User: The target is a cyclic nucleotide-binding domain-containing protein: MMNAIDMSVFARSAGTNVTFPAGATIFRQDDLPDNMYVVQSGTIEMIINGKVVDLCGPKEAFGFLSVIDGEPRTATARAREASEVSVIDPQRFRFMVSEIPHFAEYIMSAMAHRIRGMKEAI

The starting antibody Fv, numbered sequentially along each chain (H: heavy, L: light, target residues unprefixed), is: VH: EVQLVQSGAEVKKPGSSVKVSCKASGGTFSRSAVSWVRQAPGQGLEWMGAIYIFLGFANYAQKFQGRVTITADESTSTAYMELSSLRSEDTAVYYCARSLRLSWNIAYWGQGTLVTVSS VL: NFMLTQPHSVSESPGKTVTISCTRSSGKSGPPSFQWYQQRPGSAPTTVIYEDDKRLSGVPDRFSGSIDSSSNSASLTISGLKTEDEADYYCQSEDISTALAVFGGGTKLTVL

In silico complex, binder last:
């Protein structure tokens, strides 16, 4: 079984790096679509209807669903601790999915992680 | 047809810098990566770094980090490699090379640019 | 970080088949691919094989590439050797997570 694809180093170079203090909100549930993110350090909470349903740590992606389908954010993303993320805008995201084969696999792995996190919150 | 044409040979003194150009024709320049590879006399190929043009970033081999800068100008379809603090062991032929479909697969090579560093 | 190891030289007679090996040291991310380049004396390299076993357009089908996952290696096979095949051959692979490429040390093919 192969290890999960790690695209975080690539994302740091291809995106814009931003820090968030503990408790900071990155985006809210039902916000209009915007960027996707990759965690470089710290921990991001994914919150649906006030309940933490998943955690994203280093090397993990979040916020890509609304970039993919154009629908409002399905969750609130909040920094549990001081965190650094790489920000990837929709144009760069679409380019990377189409032109970097392992990036698509990385995103599919992130989706699988999200699904498992939601299942555990039931 | 993809072609890569590099600037001409240069003779440089130690401690100076050199900037080699690589003009691309054919294919879509903005959607490609351009690598730079050097070859010292009698030696093998050594990868220096690459630029992903659309994404606007470059990566460098550890050995060259801090001395090499790779850039591109989309309006002229030209990539550049600048190597600073030149030493005699930097004497080499410098090649630009262009990848297929932005994977790390080099498909097309420039003709090479000889850079001679002598005192 | 990884290294690619090739034999320093190989030789074979015209009309015969030669295989050049390339062994990768341990890697830490995803399944990388192997590429092969030919460099005749005094000339720039040209691409022969990309993505393990695909020939670049214009490369004769007597050149073939293969991989062996169990030994973490690749091979370039040249059948029906011709005197113009005398050249240096380089394998190359990549570390996807760092976007870095690595070349082998090269193999000098002599056709006697």
């Amino acid at each position: 079984m192969m290890n999960a694809i790690d695209m975080s180093v690539f994302a740091r170079s291809a995106g814009t790096n931003v820090t968030f203090p503990a408790g900071a909100t990155i985006f809210r549930q039902d916000d209009l679509p915007d960027n996707m993110y990759v965690v470089q350090s710290g921990t991001i909470e994914m919150i649906i209807n006030g309940k933490v349903v998943d955690l994203c740590g280093p090397k993990e992606a979040f916020g890509f669903l609304s970039v993919i389908d154009g629908e409002p954010r399905t969750a609130t993303a909040r920094a549990r601790e001081a965190s650094e993320v790489s920000v990837i805008d929709p144009q760069r995201f679409r380019f990377m999915v189409s032109e970097i084969p392992h990036f698509a696999e990385y995103i599919m792995s992130a989706m699988a992680h999200r699904i498992r996190g939601m299942k555990e919150a039931i | 047809e993809v072609q890569l044409v590099q600037s001409g040979a240069e003779v440089k003194k130690p401690g100076s810098s050199v900037k080699v150009s690589c003009k691309a024709s054919g294919g879509t320049f903005s959607r490609s990566a351009v690598s730079w590879v050097r070859q010292a006399p009698g030696q093998g190929l050594e990868w220096m770094g690459a630029i992903y043009i659309f994404l606007g970033f470059a990566n460098y081999a550890q050995k060259f980090q801090g001395r090499v800068t790779i850039t591109a100008d989309e309006s002229t379809s030209t990539a550049y490699m600048e190597l600073s603090s030149l030493r005699s062991e930097d004497t080499a032929v410098y090649y630009c090379a262009r990848s297929l479909r932005l994977s790390w697969n080099i498909a097309y090579w420039g003709q090479g640019t000889l850079v001679t560093v002598s005192s | 970080n990884f290294m690619l190891t090739q034999p320093h030289s190989v030789s074979e007679s015209p009309g015969k088949t030669v295989t050049i090996s390339c062994t990768r040291s341990s890697g830490k991310s995803g399944p990388p691919s192997f590429q092969w380049y030919q460099q005749r004396p005094g000339s720039a390299p040209t691409t022969v094989i990309y993505e393990d076993d695909k020939r670049l357009s214009g490369v004769p089908d007597r050149f073939s590439g293969s991989i062996d996952s169990s030994s973490n290696s690749a091979s370039l096979t040249i059948s029906g050797l011709k005197t113009e095949d005398e050249a240096d051959y380089y394998c190359q692979s990549e570390d996807i997570s760092t976007a870095l490429a690595v070349f082998g040390g090269g193999t000098k093919l002599t056709v006697l």

All structures and binding changes here are computed predictions, unconfirmed by measurement.

Does H:F57T with L:G30V make a better or a worse binder?

Expert: The starting design has no reliable pose, so the contacts of both old residues are unknown. The variant is predicted to be a worse binder. It cannot be placed reliably either, so contacts offer no explanation. The starting design remains the template, the best design so far.

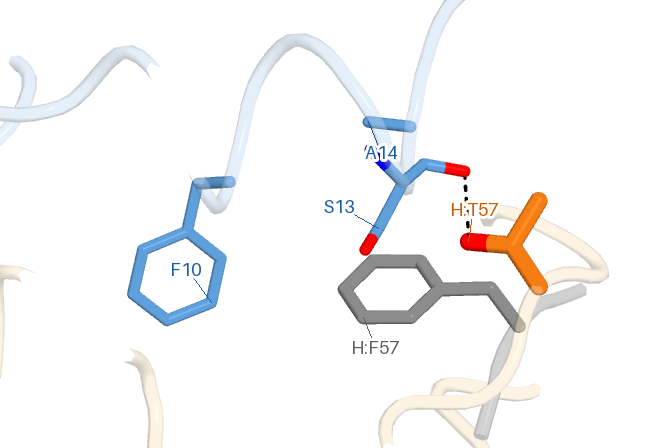
H:F57T near F10, S13 and A14, with the old side chain gray, the new one orange and target residues blue. In every panel, a dashed line is a polar contact in that particular model; some don't hold up in repeat predictions, and the text doesn't count them.

User: Classify L:I96Y with L:A99Q as affinity-enhancing, affinity-reducing or neutral.

Expert: Neither CDR-L3 residue has known contacts beforehand. The prediction is affinity-enhancing, and this variant becomes the template. A defined pose emerges, with L:Y96 against H102 and L:Q99 against F10. The larger side chains may reach these target rings more easily, though neither can be credited alone.

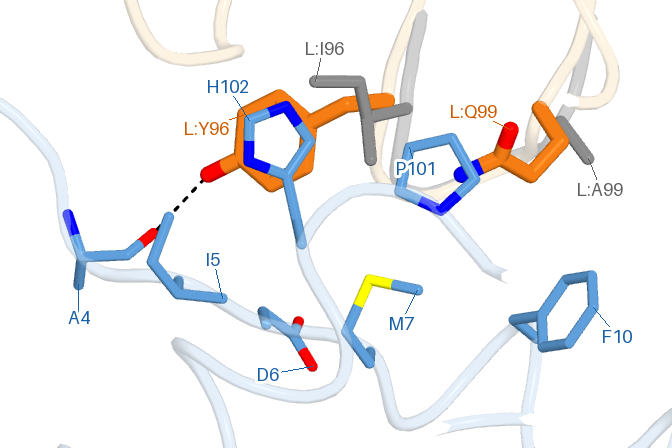
L:I96Y and L:A99Q with target I5, M7, F10 and H102.

User: Is H:W104F with L:Y96F and L:Q99R expected to keep, gain or lose binding?

Expert: H:W104 in CDR-H3 grazes H102, L:Y96 rests against H102, and L:Q99 meets F10. The variant is likely to lose binding. Its pose becomes uncertain, perhaps because the tyrosine hydroxyl is gone or arginine suits the nonpolar F10 poorly.

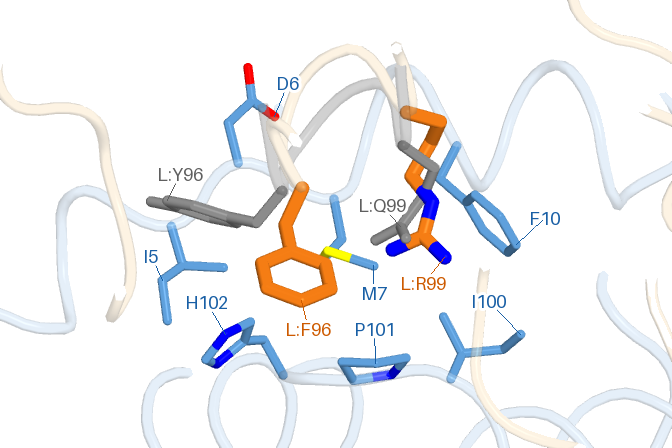
L:Q99R and L:Y96F with target M7, F10 and H102.

User: Would H:W104F with L:Q99E disrupt binding?

Expert: Again, H:W104 skims H102 and L:Q99 lies against F10. Predicted binding looks undisturbed, and the template stays. H:F104 has no lasting contact, L:E99 still meets F10, and L:S97 now touches D6. Glutamate probably fits because it resembles glutamine in shape. Since H:W104F is tolerated here, the previous loss more likely involves the light-chain substitutions.

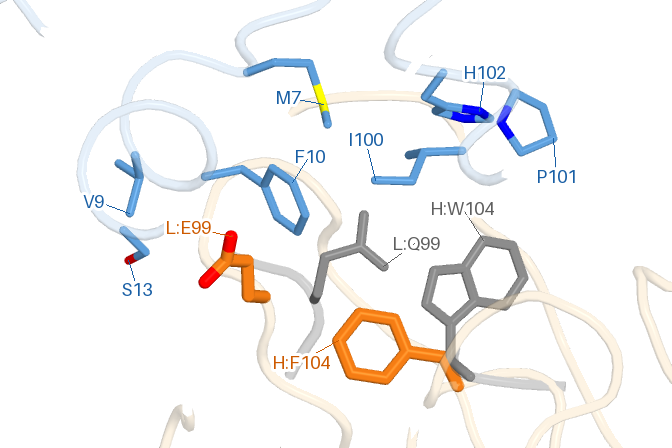
L:Q99E and H:W104F with target F10, P101 and H102.

User: Should I worry about binding with H:R31I and H:F54W?

Expert: H:R31 in CDR-H1 lies against F95 and E99, forms a salt bridge with E99 and hydrogen-bonds to S98. H:F54 in CDR-H2 also leans on F95. Yes, binding is predicted to worsen sharply, with no dependable pose. Isoleucine cannot supply arginine's polar bonds, and tryptophan may crowd F95.

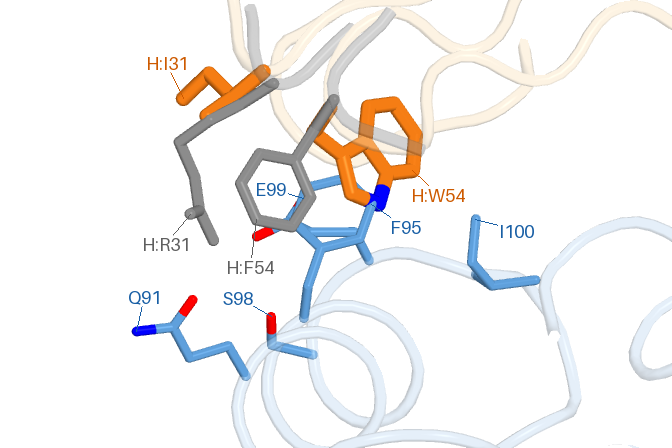
H:F54W and H:R31I overlaid on the template's pose, with target F95, S98 and E99.

User: Is the binder better or worse with H:L55W and L:Y96Q?

Expert: H:L55 in CDR-H2 nestles among F10, R92, F95 and M96, its backbone hydrogen-bonding to R92, while L:Y96 contacts H102. The modelled binder is far worse and has no settled pose. Tryptophan may overfill the leucine's site, and glutamine removes an aromatic partner for H102.

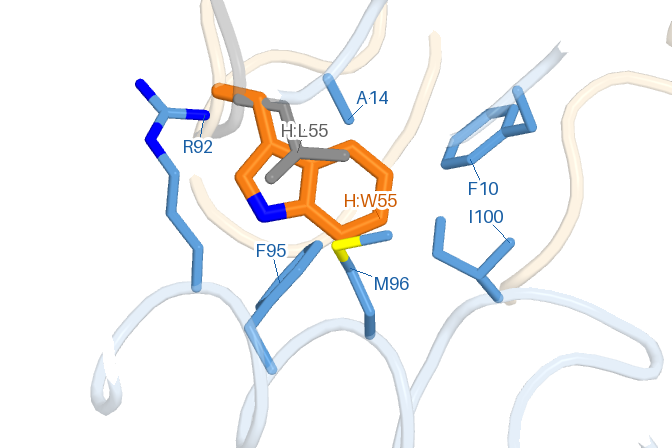
H:L55W overlaid on the template's pose, with target F10, R92, F95 and M96.

User: Classify H:L102G, H:N105S and L:P31I together: affinity-enhancing, affinity-reducing or neutral?

Expert: In CDR-H3, H:L102 only brushes E99 and P101, and H:N105 has no stable contact. L:P31 in CDR-L1 grazes N3. The combination is computed to be affinity-enhancing and becomes the template. L:I31 now sits against I5 and H102, while contacts at the heavy-chain positions are unchanged. Added nonpolar packing is a plausible reason, although a more flexible CDR-H3 could contribute.

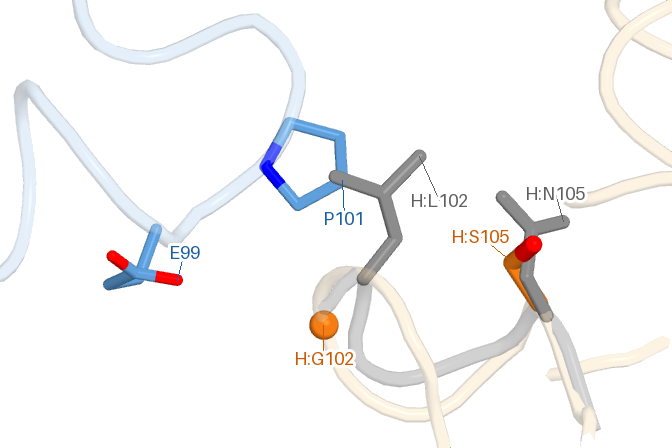
H:L102G and H:N105S with target E99 and P101.

User: Should a variant with H:Y52L, H:F54W and L:Y96L keep, gain or lose binding?

Expert: H:Y52 in CDR-H2 contacts F10 and I100, and H:F54 contacts Q91 and F95. L:Y96 lies against I5 and H102 and hydrogen-bonds to the A4 backbone. A large loss of binding is expected, and no clear pose remains. Leucine lacks tyrosine's ring and hydroxyl, which may weaken both sites. H:F54W again accompanies a steep drop, but its own effect is not isolated.

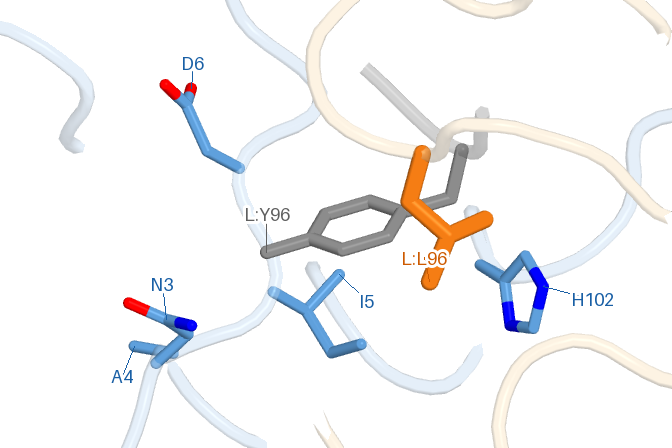
L:Y96L overlaid on the template's pose, with target A4, I5 and H102.

User: Would H:A33L, L:I31Y, L:P32N and L:D52N disrupt binding?

Expert: Of these residues, only L:I31 steadily touches the target, at I5 and H102. No, predicted binding is enhanced, and all four substitutions enter the template.

L:Y31 keeps that packing, reaches E105 and hydrogen-bonds to it, and bonds to H102 through its own backbone. Elsewhere, H:R101 gains a salt bridge with E99, and L:Y96 a hydrogen bond to the D6 backbone. Tyrosine seems suited to this mixed surface, offering a ring for I5 and H102 and a hydroxyl for the acid. The other new residues have no steady contacts but might help shape the loops.

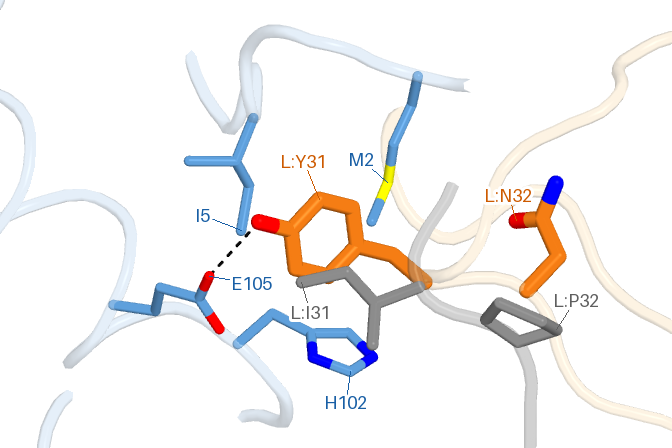
L:I31Y and L:P32N with target I5, H102 and E105.

User: Are H:R31K, H:L55Y and H:R101N together any cause for worry?

Expert: H:R31 engages F95, S98 and E99, H:L55 sits among F10, R92, F95 and M96, and H:R101 in CDR-H3 pairs with E99. Yes, binding is predicted to worsen greatly, leaving the pose unresolved. Asparagine cannot form a salt bridge, lysine may not reproduce arginine's bonding geometry, and tyrosine may be too bulky for the leucine's site.

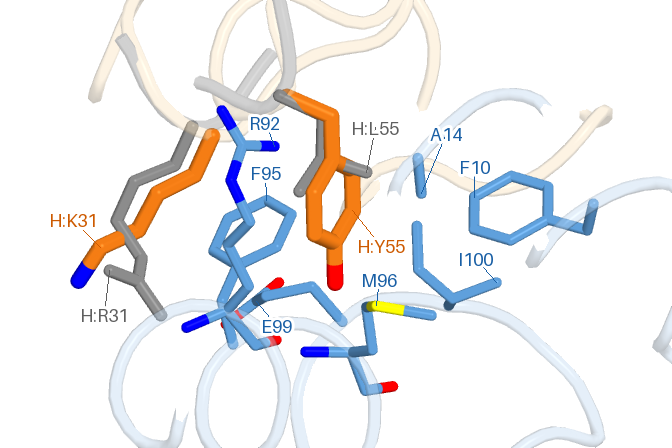
H:L55Y and H:R31K overlaid on the template's pose, with target F10, F95, M96 and E99.

User: Do H:R31T, H:A58T and L:Y31K give a better or a worse binder?

Expert: H:R31 holds F95, S98 and E99, L:Y31 spans I5, H102 and E105, and H:A58 in CDR-H2 has no persistent contact. The prediction is a much worse binder. H:T31 merely brushes F95, and H:T58 adds no steady contact. L:K31 keeps the backbone bond to H102 and forms a salt bridge with E105, but loses the ring's packing. That new charge pair apparently cannot make up for what the arginine and tyrosine provide.

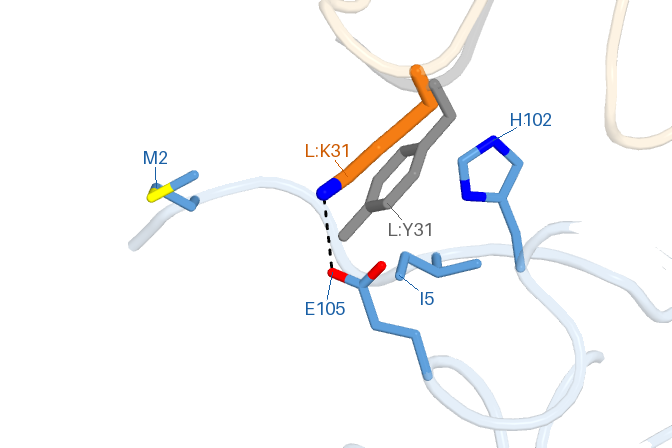
L:Y31K with target I5, H102 and E105.

User: Classify the effect of H:L55D, H:R101K and L:Y31R on affinity.

Expert: H:L55 occupies the site formed by F10, R92, F95 and M96, H:R101 pairs with E99, and L:Y31 covers I5, H102 and E105. The set is predicted to be strongly affinity-reducing, with no trustworthy pose. Burying aspartate among nonpolar side chains is probably costly even with R92 nearby, and L:Y31 again gives up its ring for a positive charge.

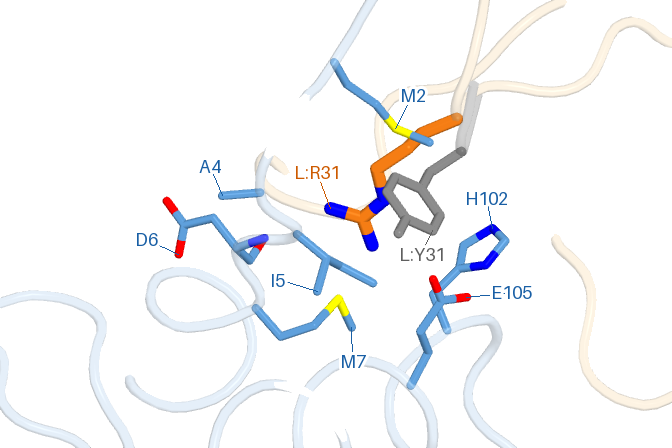
L:Y31R overlaid on the template's pose, with target I5, H102 and E105.

User: With H:F57N, H:R101K and L:T98I, is binding kept, gained or lost?

Expert: H:F57 in CDR-H2 lies across F10, S13 and A14, H:R101 bridges to E99, and L:T98 in CDR-L3 skims V9. The variant is expected to lose binding.

H:N57 still touches S13 and A14 and adds a hydrogen bond to S13, but lets go of F10. H:K101 scarcely reaches E99, and L:I98 has no stable contact. L:Y96 also loses M7 and its bond to the D6 backbone, and L:S97 loses a backbone-to-backbone hydrogen bond with F10. This suggests that a polar bond is a poor trade for aromatic packing, and that positive charge alone does not secure the E99 bridge.

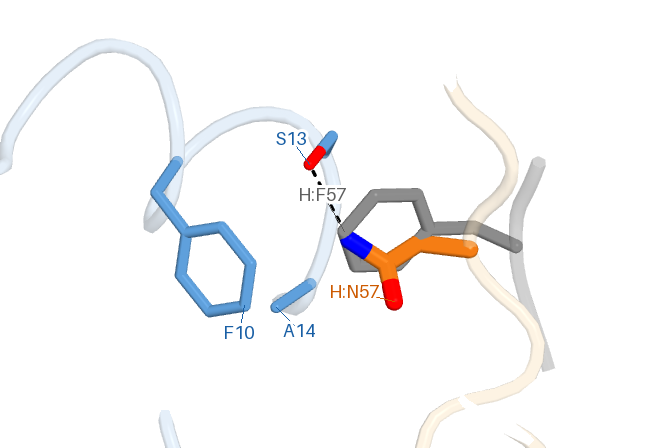
H:F57N with target F10, S13 and A14.

User: Would H:L55Q, H:F57L, H:W104H and L:S97N disrupt binding?

Expert: H:L55 and H:F57 both touch F10 within their respective patches, L:S97 bonds to its backbone, and H:W104 rests on P101. Yes, modelled binding is severely disrupted, and the antibody cannot be placed with confidence. Smaller or more polar heavy-chain residues probably erode the hydrophobic cover over F10 and P101.

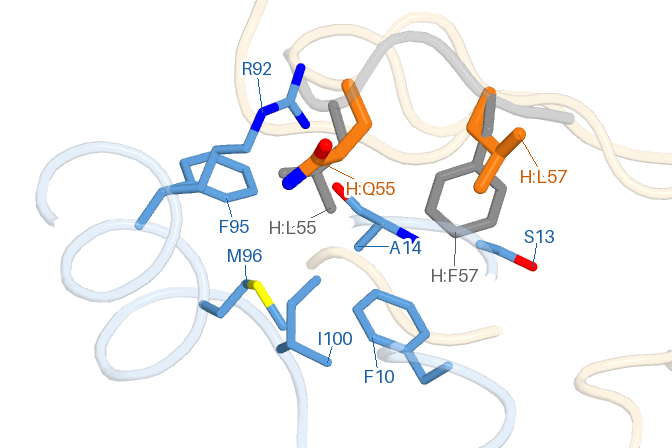
H:L55Q and H:F57L overlaid on the template's pose, with target F10, A14, F95 and M96.

User: Need I worry about H:Y52I, H:F54N, H:R101K and H:S103F?

Expert: H:Y52 meets F10 and I100, H:F54 meets Q91 and F95, H:R101 pairs with E99, and H:S103 in CDR-H3 lightly touches E99 and P101. Yes, predicted binding falls steeply, with no convincing pose. Removing both CDR-H2 rings likely costs packing, lysine may loosen the salt bridge, and the new phenylalanine may lack room.

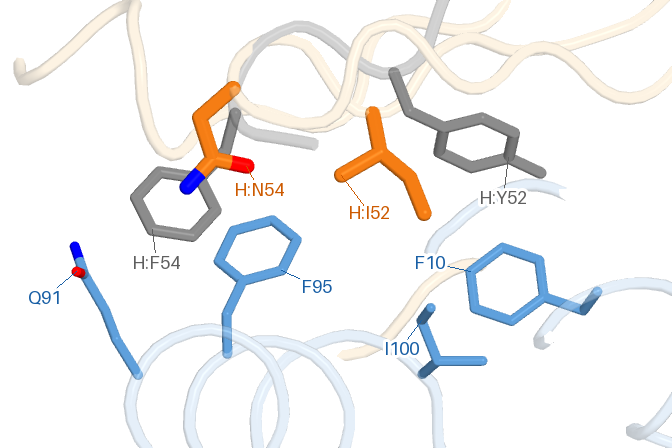
H:Y52I and H:F54N with target F10, Q91, F95 and I100.

User: Do H:Y52S, H:L55W and L:S29M make the binder better or worse?

Expert: H:Y52 rests on F10 and I100, and H:L55 on F10, R92, F95 and M96, while L:S29 in CDR-L1 has no lasting contact. The binder is predicted to be far worse, its pose undefined. Serine may leave a gap where the ring sits, while tryptophan may crowd the neighbouring site.

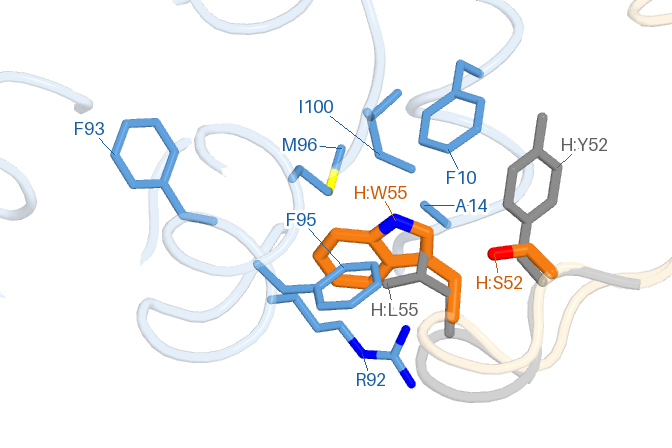
H:L55W and H:Y52S overlaid on the template's pose, with target F10, F95, M96 and I100.

User: Which design is best overall?

Expert: The current template, which differs from the start by H:A33L, H:L102G, H:N105S, L:P31Y, L:P32N, L:D52N, L:I96Y and L:A99Q. It is predicted to bind far better than the start, with moderate confidence in its interface. Its sequence is: VH: EVQLVQSGAEVKKPGSSVKVSCKASGGTFSRSLVSWVRQAPGQGLEWMGAIYIFLGFANYAQKFQGRVTITADESTSTAYMELSSLRSEDTAVYYCARSLRGSWSIAYWGQGTLVTVSS VL: NFMLTQPHSVSESPGKTVTISCTRSSGKSGYNSFQWYQQRPGSAPTTVIYENDKRLSGVPDRFSGSIDSSSNSASLTISGLKTEDEADYYCQSEDYSTQLAVFGGGTKLTVL

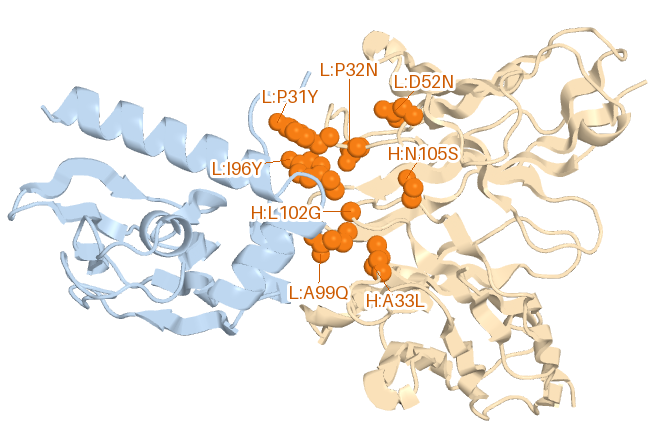
The whole final complex, with the target pale blue, the binder pale orange and side chains that differ from the start as orange spheres.

User: What does this target want from a binder?

Expert: The predictions favor a hydrophobic centre around target F10, F95, M96 and I100, covered by a medium-sized aliphatic residue, H:L55, and the rings of H:Y52, H:F54 and H:F57. Beside it, they favor the arginines H:R31 and H:R101 pairing with E99. On the light chain, tyrosines L:Y31 and L:Y96 suit I5 and H102 while hydrogen-bonding to E105 and the D6 backbone, respectively. L:Q99 and the L:S97 backbone also engage F10, and H:W104 rests on P101, although an earlier template tolerates H:W104F with L:Q99E.

The predictions argue against bulky aromatic, polar or charged replacements for H:L55, against swapping out the CDR-H2 rings or those tyrosines, and against replacing either arginine, even with lysine. Because every variant combines substitutions, these single-position preferences remain inferences.